# Reading a Nanobody Interface, One Mutation at a Time

## The two chains and the site

The target is the water stress and hypersensitive response domain-containing protein from Woeseia, possibly just one domain of it. The binder is a nanobody, a single antibody domain that reads its target mainly through three loops, CDR1, CDR2 and CDR3.

Target sequence: MSLLFSACASQGPAIESPVVEISSIELLELNLRRQTFRLHFDVANPNPFPLPVKSVQYTVFLESRQFASGETGSRFTVPARGESTFDISVDLDLMSTAASFASLLRSGTSRPIPYQVNGSVAVGIPFTPPLRFTQDGTILVR

Starting binder sequence: DVQLQASGGGSVQAGGSLRLSCVASQNITNSNSLGWYRQVPGSQRERVALIASGKIIYAGSVEGRFTISRDNAKNSIYLQMNNLKPEDSAVYYCRALLYEKYWGQGTQVTVSS

Folding the sequences together gives this model.
Amino acid sequence: MSLLFSACASQGPAIESPVVEISSIELLELNLRRQTFRLHFDVANPNPFPLPVKSVQYTVFLESRQFASGETGSRFTVPARGESTFDISVDLDLMSTAASFASLLRSGTSRPIPYQVNGSVAVGIPFTPPLRFTQDGTILVR
Amino acid sequence: DVQLQASGGGSVQAGGSLRLSCVASQNITNSNSLGWYRQVPGSQRERVALIASGKIIYAGSVEGRFTISRDNAKNSIYLQMNNLKPEDSAVYYCRALLYEKYWGQGTQVTVSS
Repeated sequence: MSLLFSACASQGPAIESPVVEISSIELLELNLRRQTFRLHFDVANPNPFPLPVKSVQYTVFLESRQFASGETGSRFTVPARGESTFDISVDLDLMSTAASFASLLRSGTSRPIPYQVNGSVAVGIPFTPPLRFTQDGTILVR
Repeated sequence: DVQLQASGGGSVQAGGSLRLSCVASQNITNSNSLGWYRQVPGSQRERVALIASGKIIYAGSVEGRFTISRDNAKNSIYLQMNNLKPEDSAVYYCRALLYEKYWGQGTQVTVSS
């Protein structure tokens, strides 16, 4: 009886998750009623084939507090081993729970703010569940 | 103000090797995305290699021939380029995503047949 097992094959998804990072935060509008921020994301595709993205579900934390959560409705394709971008807009109302983020983001114009983003990318590839991602870093607000 | 200083370019015959280096003026950590890009006049800048989040991504045209690496203690990013081909001729730029995107000034690589 000669069963040989090669136990070393095998743990990786057939499709690698993209790398999703925040590349900038812009302050678009600041007034007494609201503050508007735009978050720019870079997406890098480690696969040797394109990723036809249907949507991106995301949650963004700044200094370990949830800052934004949502899902994009826009479709785009990340080229094979290439990159693409997407943006989100975040509106804060200074008369609500957003006041602590307004203070944090203003300090972020002079010092980096630690962030975490996680979520999933739904792709138009048959038999493929959403591809999960997580990333930390630091960012300045501009 | 962050500066990236790239070096190591030059002229080489096809089949040769070069090693590019890029030194950052601020500390680099493992959470920073680091990459090498190249550009031929009249074309858009192309990513050649990326280190991000424990992943390394190469352009298909250089996979197996080029190796990106980092040395955080020296604030340095490297690109080892082996088996160079004339189509690898370009200006090579390092890029770091630290607090925002920073680019080096570029170093010319010329590969003759």

Residues are numbered sequentially along each chain as shown, not by an antibody scheme.

The site is a patch of strands edged by loops, and its character is mixed. Target acids Glu21, Asp42 and Glu83 lie near target bases Arg81 and Arg142, with nonpolar Ala44, Pro46, Pro112 and Leu140 among them. In the starting model, binder Ser33 (CDR1) hydrogen-bonds to Glu21, Ser53 (CDR2) to Gln135, and CDR3 supplies Glu100 to Arg142 and Lys101 to Asp42. Framework residue Arg47 pairs with Glu83.

All structures and outcomes here are computed by a prediction model, and no experiment has confirmed any of them.

Each variant changes the incumbent, the best design so far, which at first is the starting binder.

## CDR3 beside Ser23 and Arg142

Problem: A variant combines I56P in CDR2 with L97K in CDR3. Ile56 has no steady contact with the target, while Leu97 packs on target Glu21 and Ser23. Is the predicted binding tighter, looser or the same?

Solution: Much looser, by prediction. The model finds no reliable placement for either new residue, so there are no contacts to interpret. Proline may strain the loop, and lysine gives up a nonpolar side chain, but the pair cannot be separated. The incumbent stays.

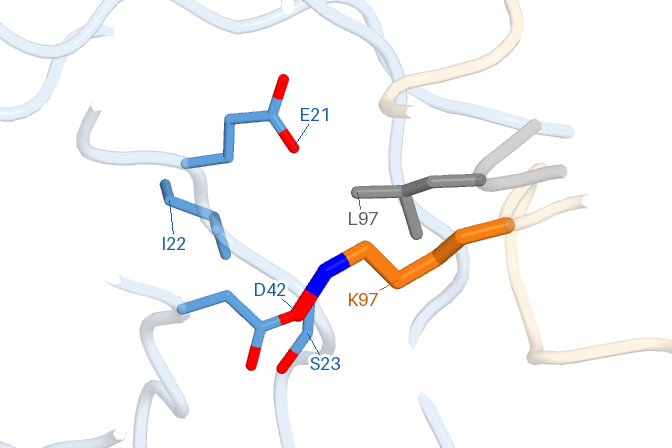
L97K in close-up, with the old side chain gray, the new one orange and target residues Glu21, Ile22, Ser23 and Asp42 blue. In every panel, a dashed line is a polar contact in that particular model; the description keeps to bonds found in a majority of the models.

Problem: E100S shortens a CDR3 side chain and removes its charge. Glu100 forms a salt bridge with target Arg142. Does the variant show enhanced predicted affinity over the incumbent?

Solution: No, it is greatly diminished in the model. Ser100 only grazes Val19, and the whole pose shifts. Ser33 loses Glu21, Arg47 loses the backbone of Arg81, and Tyr99 loses Pro112, while Leu97 gains packing on Asp42. A likely reason is that serine has no charge to offer Arg142. The incumbent stays.

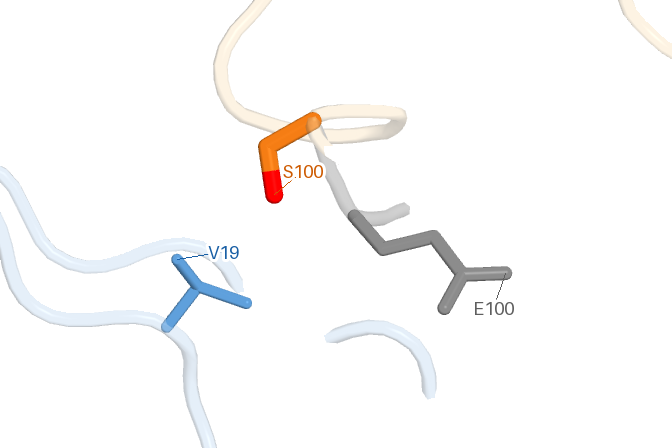
E100S, with the old binder laid onto the new pose and target Val19 drawn.

## CDR1 and CDR2 beside Val19 and Gln135

Problem: S31I puts a bulky nonpolar residue in CDR1, where Ser31 lightly touches target Gln135 and Asp136. Does this mutation damage the predicted binding?

Solution: It does; the predicted binding suffers plainly. Ile31 keeps no steady contact with the target. A greasy side chain probably suits these polar neighbors less well than a small polar one. The incumbent stays.

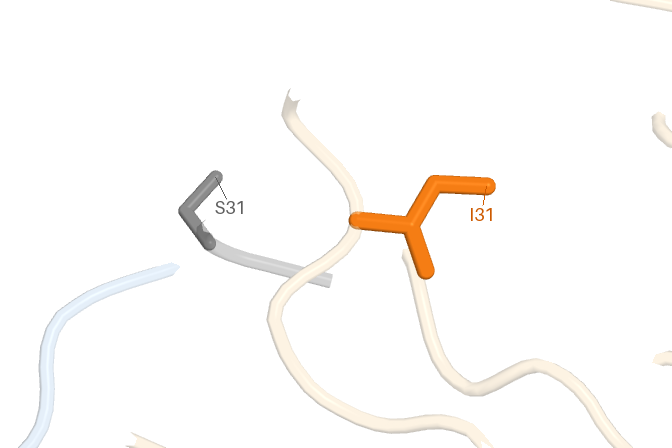
S31I, with the old binder laid onto the new pose and no target residue close enough to be drawn.

Problem: S53A trims a hydroxyl from CDR2. Ser53 uses its side chain to hydrogen-bond to target Gln135. Tighter, looser or the same?

Solution: Tighter, the model predicts. Ala53 gives up the hydrogen bond and packs on Val19 instead. Perhaps a small nonpolar side chain suits valine better, though the contacts alone do not show why this outweighs a lost hydrogen bond. S53A is carried forward in the new incumbent.

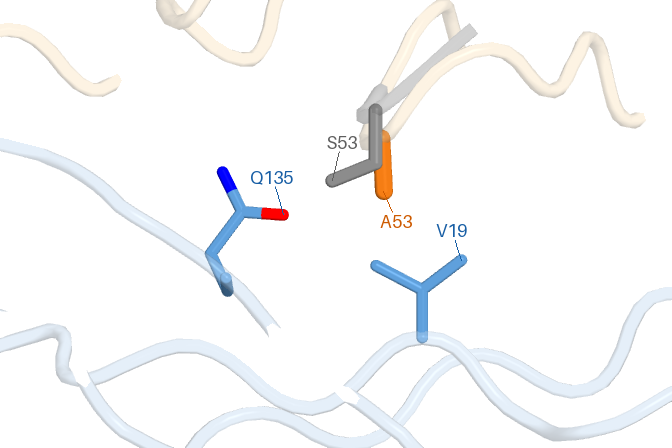
S53A beside target residues Val19 and Gln135.

Problem: A53K revisits the same position with a long, positively charged side chain. Ala53 now packs on Val19. Is the predicted affinity enhanced?

Solution: No, it is comparable. Lys53 swaps the packing for a salt bridge with target Asp136. The new charge pair may roughly offset what is lost. The incumbent keeps Ala53.

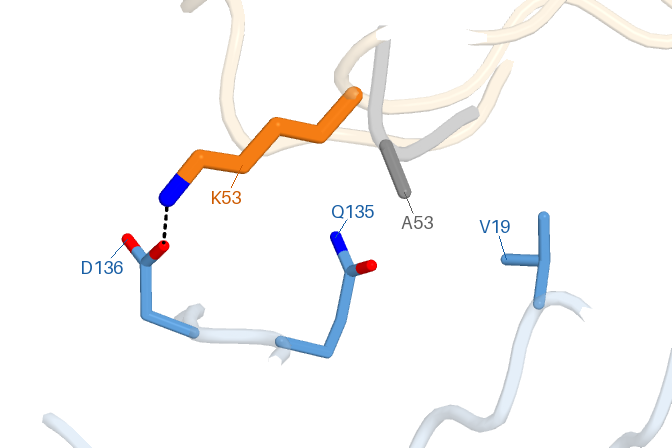
A53K beside target residues Val19, Gln135 and Asp136.

## CDR3 along Leu140 and Asp42

Problem: Y99G and K101Y arrive together. Tyr99 packs on target Pro112, Thr138, Ile139 and Leu140 and shares a backbone-to-backbone hydrogen bond with Leu140. Lys101 forms a salt bridge with Asp42. Do the mutations damage the predicted binding?

Solution: They don't; the predicted binding improves. Gly99 loses the side-chain packing but keeps the backbone bond to Leu140. Tyr101 packs on Ser23 and hydrogen-bonds to Asp42, while Tyr37 in the framework loses its hydrogen bond to Glu83. Tyrosine's ring and hydroxyl may serve position 101 well, but neither mutation can claim the gain alone. Both are carried forward.

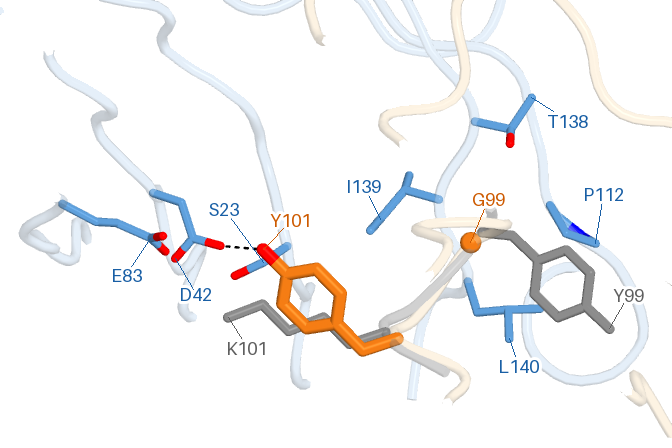
Y99G and K101Y among target residues Ser23, Asp42, Glu83, Pro112, Thr138, Ile139 and Leu140.

## CDR1 and CDR2 around Asp136 and Arg81

Problem: A variant pairs S31A in CDR1 with Y58F in CDR2. Ser31 packs on target Asp136, and Tyr58 hydrogen-bonds to Arg81 through its own backbone. Tighter, looser or the same?

Solution: Much looser, in the model's estimate. Ala31 holds no steady contact, Phe58 scarcely meets Arg81, and Lys55 loses its packing on Val19. Asn32 gains packing on Gly137 and a hydrogen bond to the backbone of Thr138. The lost contacts fit the direction of the result, but the two mutations cannot be told apart. The incumbent stays.

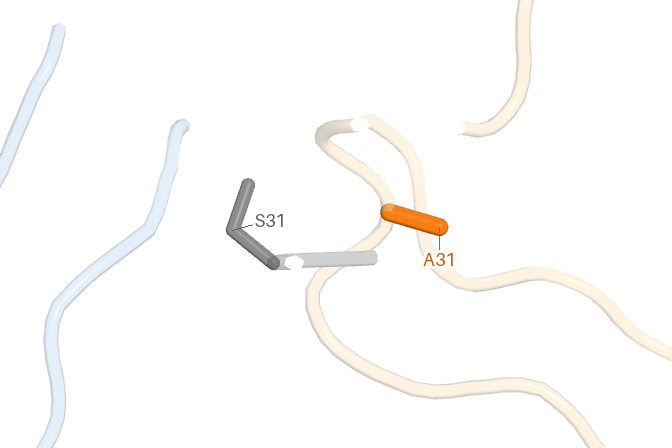
S31A, with the old binder laid onto the new pose and no target residue close enough to be drawn.

Problem: A52P places a rigid ring in CDR2, where Ala52 packs on target Val19. Does the variant show enhanced predicted affinity?

Solution: No, it is far weaker by prediction, and the model cannot settle on a pose. Proline restricts the backbone, which may not suit this loop, but without a trustworthy pose that remains a guess. The incumbent stays.

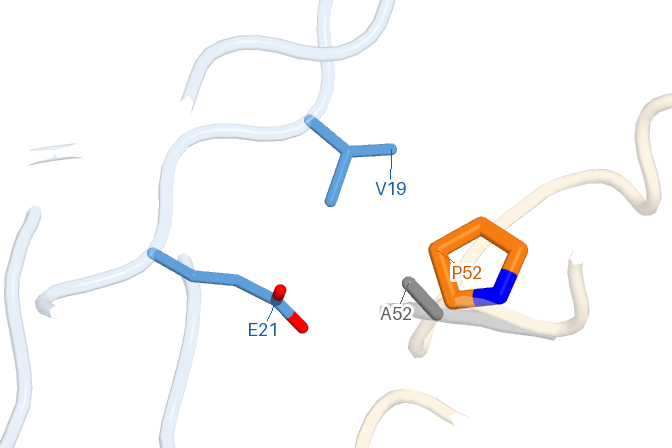
A52P beside target residues Val19 and Glu21.

Problem: S33H in CDR1 comes with A52Y in CDR2. Ser33 hydrogen-bonds to target Glu21, and Ala52 packs on Val19. Do these larger side chains damage the predicted binding?

Solution: They do, severely. Again no dependable pose emerges. Added bulk may be hard to fit here, though the variant cannot say which mutation matters more. The incumbent stays.

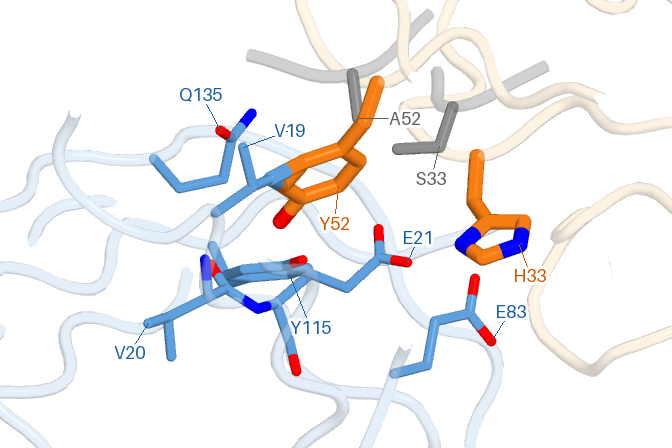
S33H and A52Y near target residues Val19, Val20, Glu21, Glu83, Tyr115 and Gln135.

## From Arg142 across to Glu21 and Glu83

Problem: E100F exchanges a charge for an aromatic ring. Glu100 packs on target Leu140 and forms a salt bridge with Arg142. Tighter, looser or the same?

Solution: Looser, according to the prediction. Phe100 packs on both Leu140 and Arg142, but the salt bridge is gone. Packing probably does not replace the lost charge pairing. The incumbent stays.

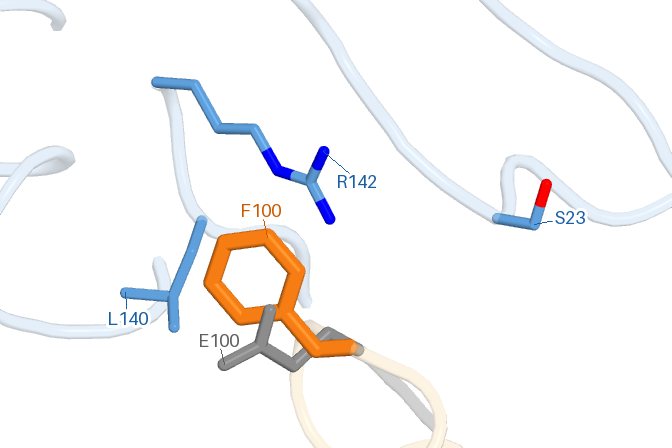
E100F beside target residues Ser23, Leu140 and Arg142.

Problem: S33R is combined with L50G. Ser33 hydrogen-bonds to target Glu21, and Leu50 in CDR2 lightly touches Ala44. Is the predicted affinity enhanced?

Solution: No, it is comparable. Arg33 packs on Glu21 and forms salt bridges with Glu21 and Glu83, while Gly50 has no steady contact. Asn32, Tyr37 and Arg47 gain contacts with the backbone of Asp136, Glu83 and Glu83 respectively, and Ile57 loses Ala44. One mutation may be helping while the other costs, but this variant alone cannot show it. The incumbent stays.

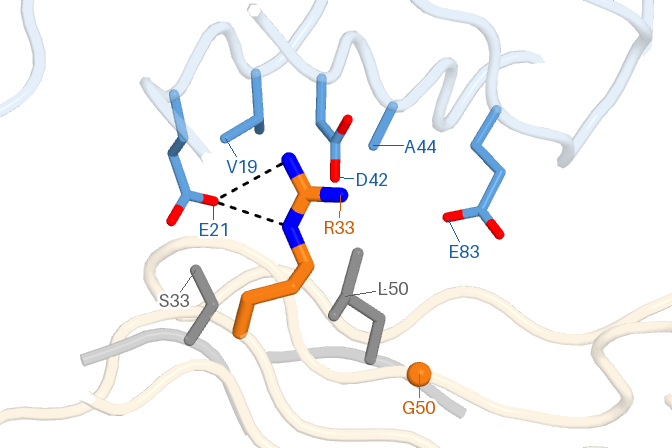
S33R and L50G near target residues Val19, Glu21, Asp42, Ala44 and Glu83.

Problem: E100L tests a nonpolar chain without a ring. Glu100 still packs on Leu140 and pairs with Arg142. Does the mutation damage the predicted binding?

Solution: It does; the predicted binding is plainly weaker. Leu100 keeps the packing on Leu140 but loses Arg142. As with phenylalanine, the missing negative charge is the likely reason. The incumbent stays.

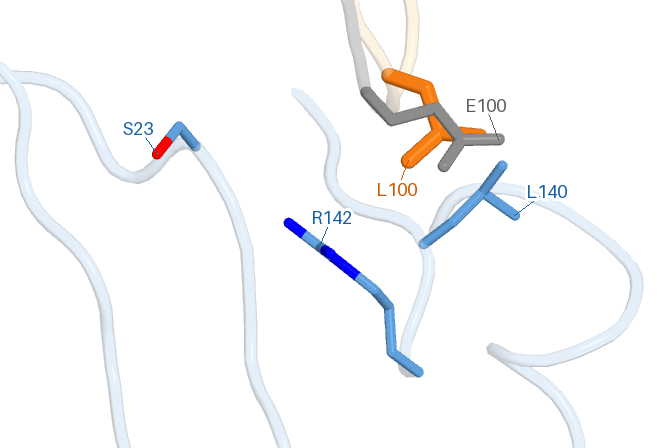
E100L beside target residues Ser23, Leu140 and Arg142.

Problem: S33R now stands alone, with Leu50 left in place. Ser33 hydrogen-bonds to target Glu21. Tighter, looser or the same?

Solution: Tighter, the model predicts. Arg33 forms salt bridges with Glu21 and Glu83, Asn32 hydrogen-bonds to the backbone of Asp136, and Leu50 packs on Glu83. Lys55 loses the backbone of Ser17, and Ile57 loses Ala44. A positive charge facing two acids likely explains the gain. Because the version with L50G showed no such gain, Leu50 appears worth keeping beside Arg33. S33R is carried forward.

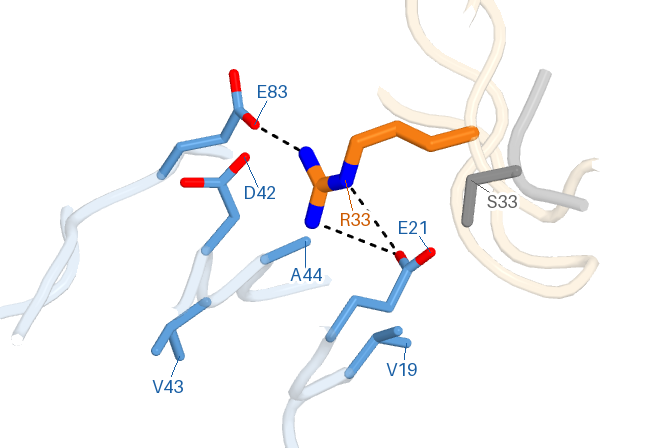
S33R near target residues Val19, Glu21, Asp42, Val43, Ala44 and Glu83.

## CDR3 and CDR1 with an aromatic side chain

Problem: G99Y and E100Y place two adjacent tyrosines in CDR3. Gly99 shares a backbone-to-backbone hydrogen bond with target Leu140, and Glu100 packs on Leu140 and pairs with Arg142. Is the predicted affinity enhanced?

Solution: No, it is greatly diminished. Tyr99 packs on Pro112, Thr138 and Leu140, but the backbone bond is lost. Tyr100 packs on and hydrogen-bonds to Arg142 without a salt bridge. Lys55 and Arg95 gain polar contacts with the backbone of Ser17 and with Glu83. The absent charge at 100 probably contributes, but the shares of the two mutations remain unknown. The incumbent stays.

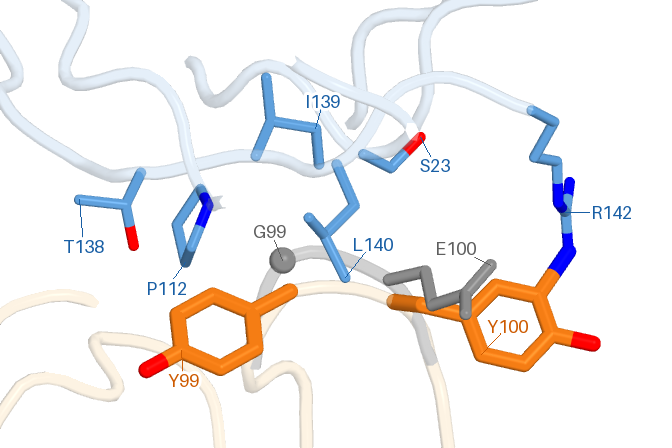
G99Y and E100Y among target residues Ser23, Pro112, Thr138, Ile139, Leu140 and Arg142.

Problem: R33F replaces the CDR1 arginine, which forms salt bridges with target Glu21 and Glu83, with a neutral ring. Does it damage the predicted binding?

Solution: It does, and by a wide margin. Phe33 packs on Val19, Glu21 and Ala44, and Tyr37, Lys55 and Arg95 pick up polar contacts, yet the prediction falls sharply. Phenylalanine cannot answer the two acids with a charge, which is the likely reason. The incumbent stays.

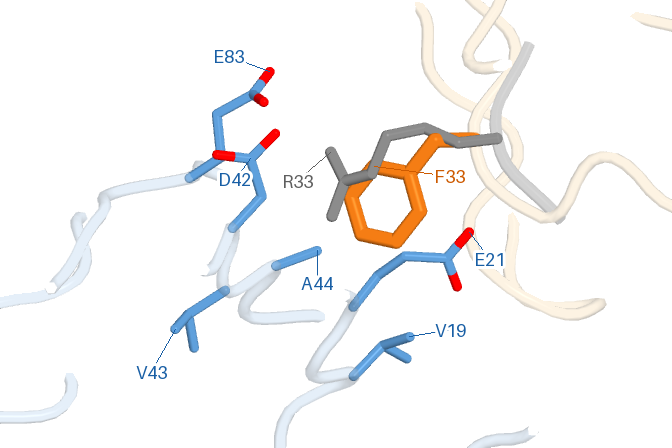
R33F near target residues Val19, Glu21, Asp42, Val43, Ala44 and Glu83.

## What this target wants from a binder

The best design overall carries S33R, S53A, Y99G and K101Y, and is predicted to bind far better than the starting binder.

Final binder sequence: DVQLQASGGGSVQAGGSLRLSCVASQNITNSNRLGWYRQVPGSQRERVALIAAGKIIYAGSVEGRFTISRDNAKNSIYLQMNNLKPEDSAVYYCRALLGEYYWGQGTQVTVSS

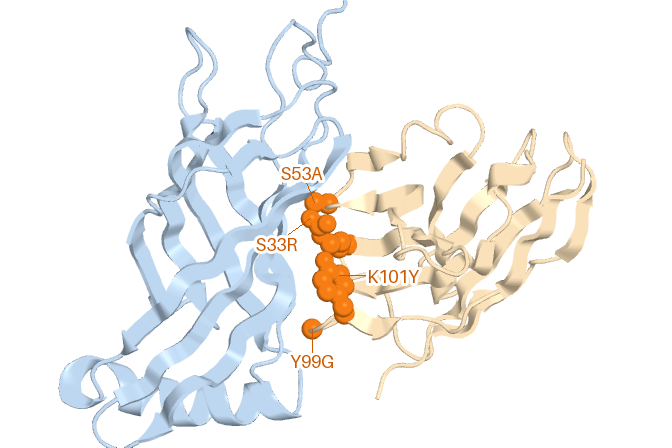
The whole final complex, with the target pale blue, the binder pale orange and the side chains that differ from the start shown as orange spheres.

The predictions favor matching charge first. Position 33 wants a positive side chain facing target Glu21 and Glu83: arginine outranks serine, and phenylalanine does badly. Position 100 wants a negative one facing Arg142, since serine, phenylalanine and leucine all fall behind glutamate, and tyrosine fails too, though alongside G99Y.

Near Val19, small residues do well. Alanine at 53 outranks serine, with lysine about equal. Alanine at 52 is best left alone: proline does badly there, and so does tyrosine, though only tested with S33H. Leucine at 50 seems to support Arg33, and serine at 31 is a safer choice than isoleucine.

Glycine at 99 and tyrosine at 101 work as a pair, keeping the backbone bond to Leu140 and reaching Ser23 and Asp42, but their separate merits are unresolved. So is the harm from I56P with L97K, and from S31A with Y58F. What the predictions most clearly advise against is trading a charge that faces an opposite charge for packing alone.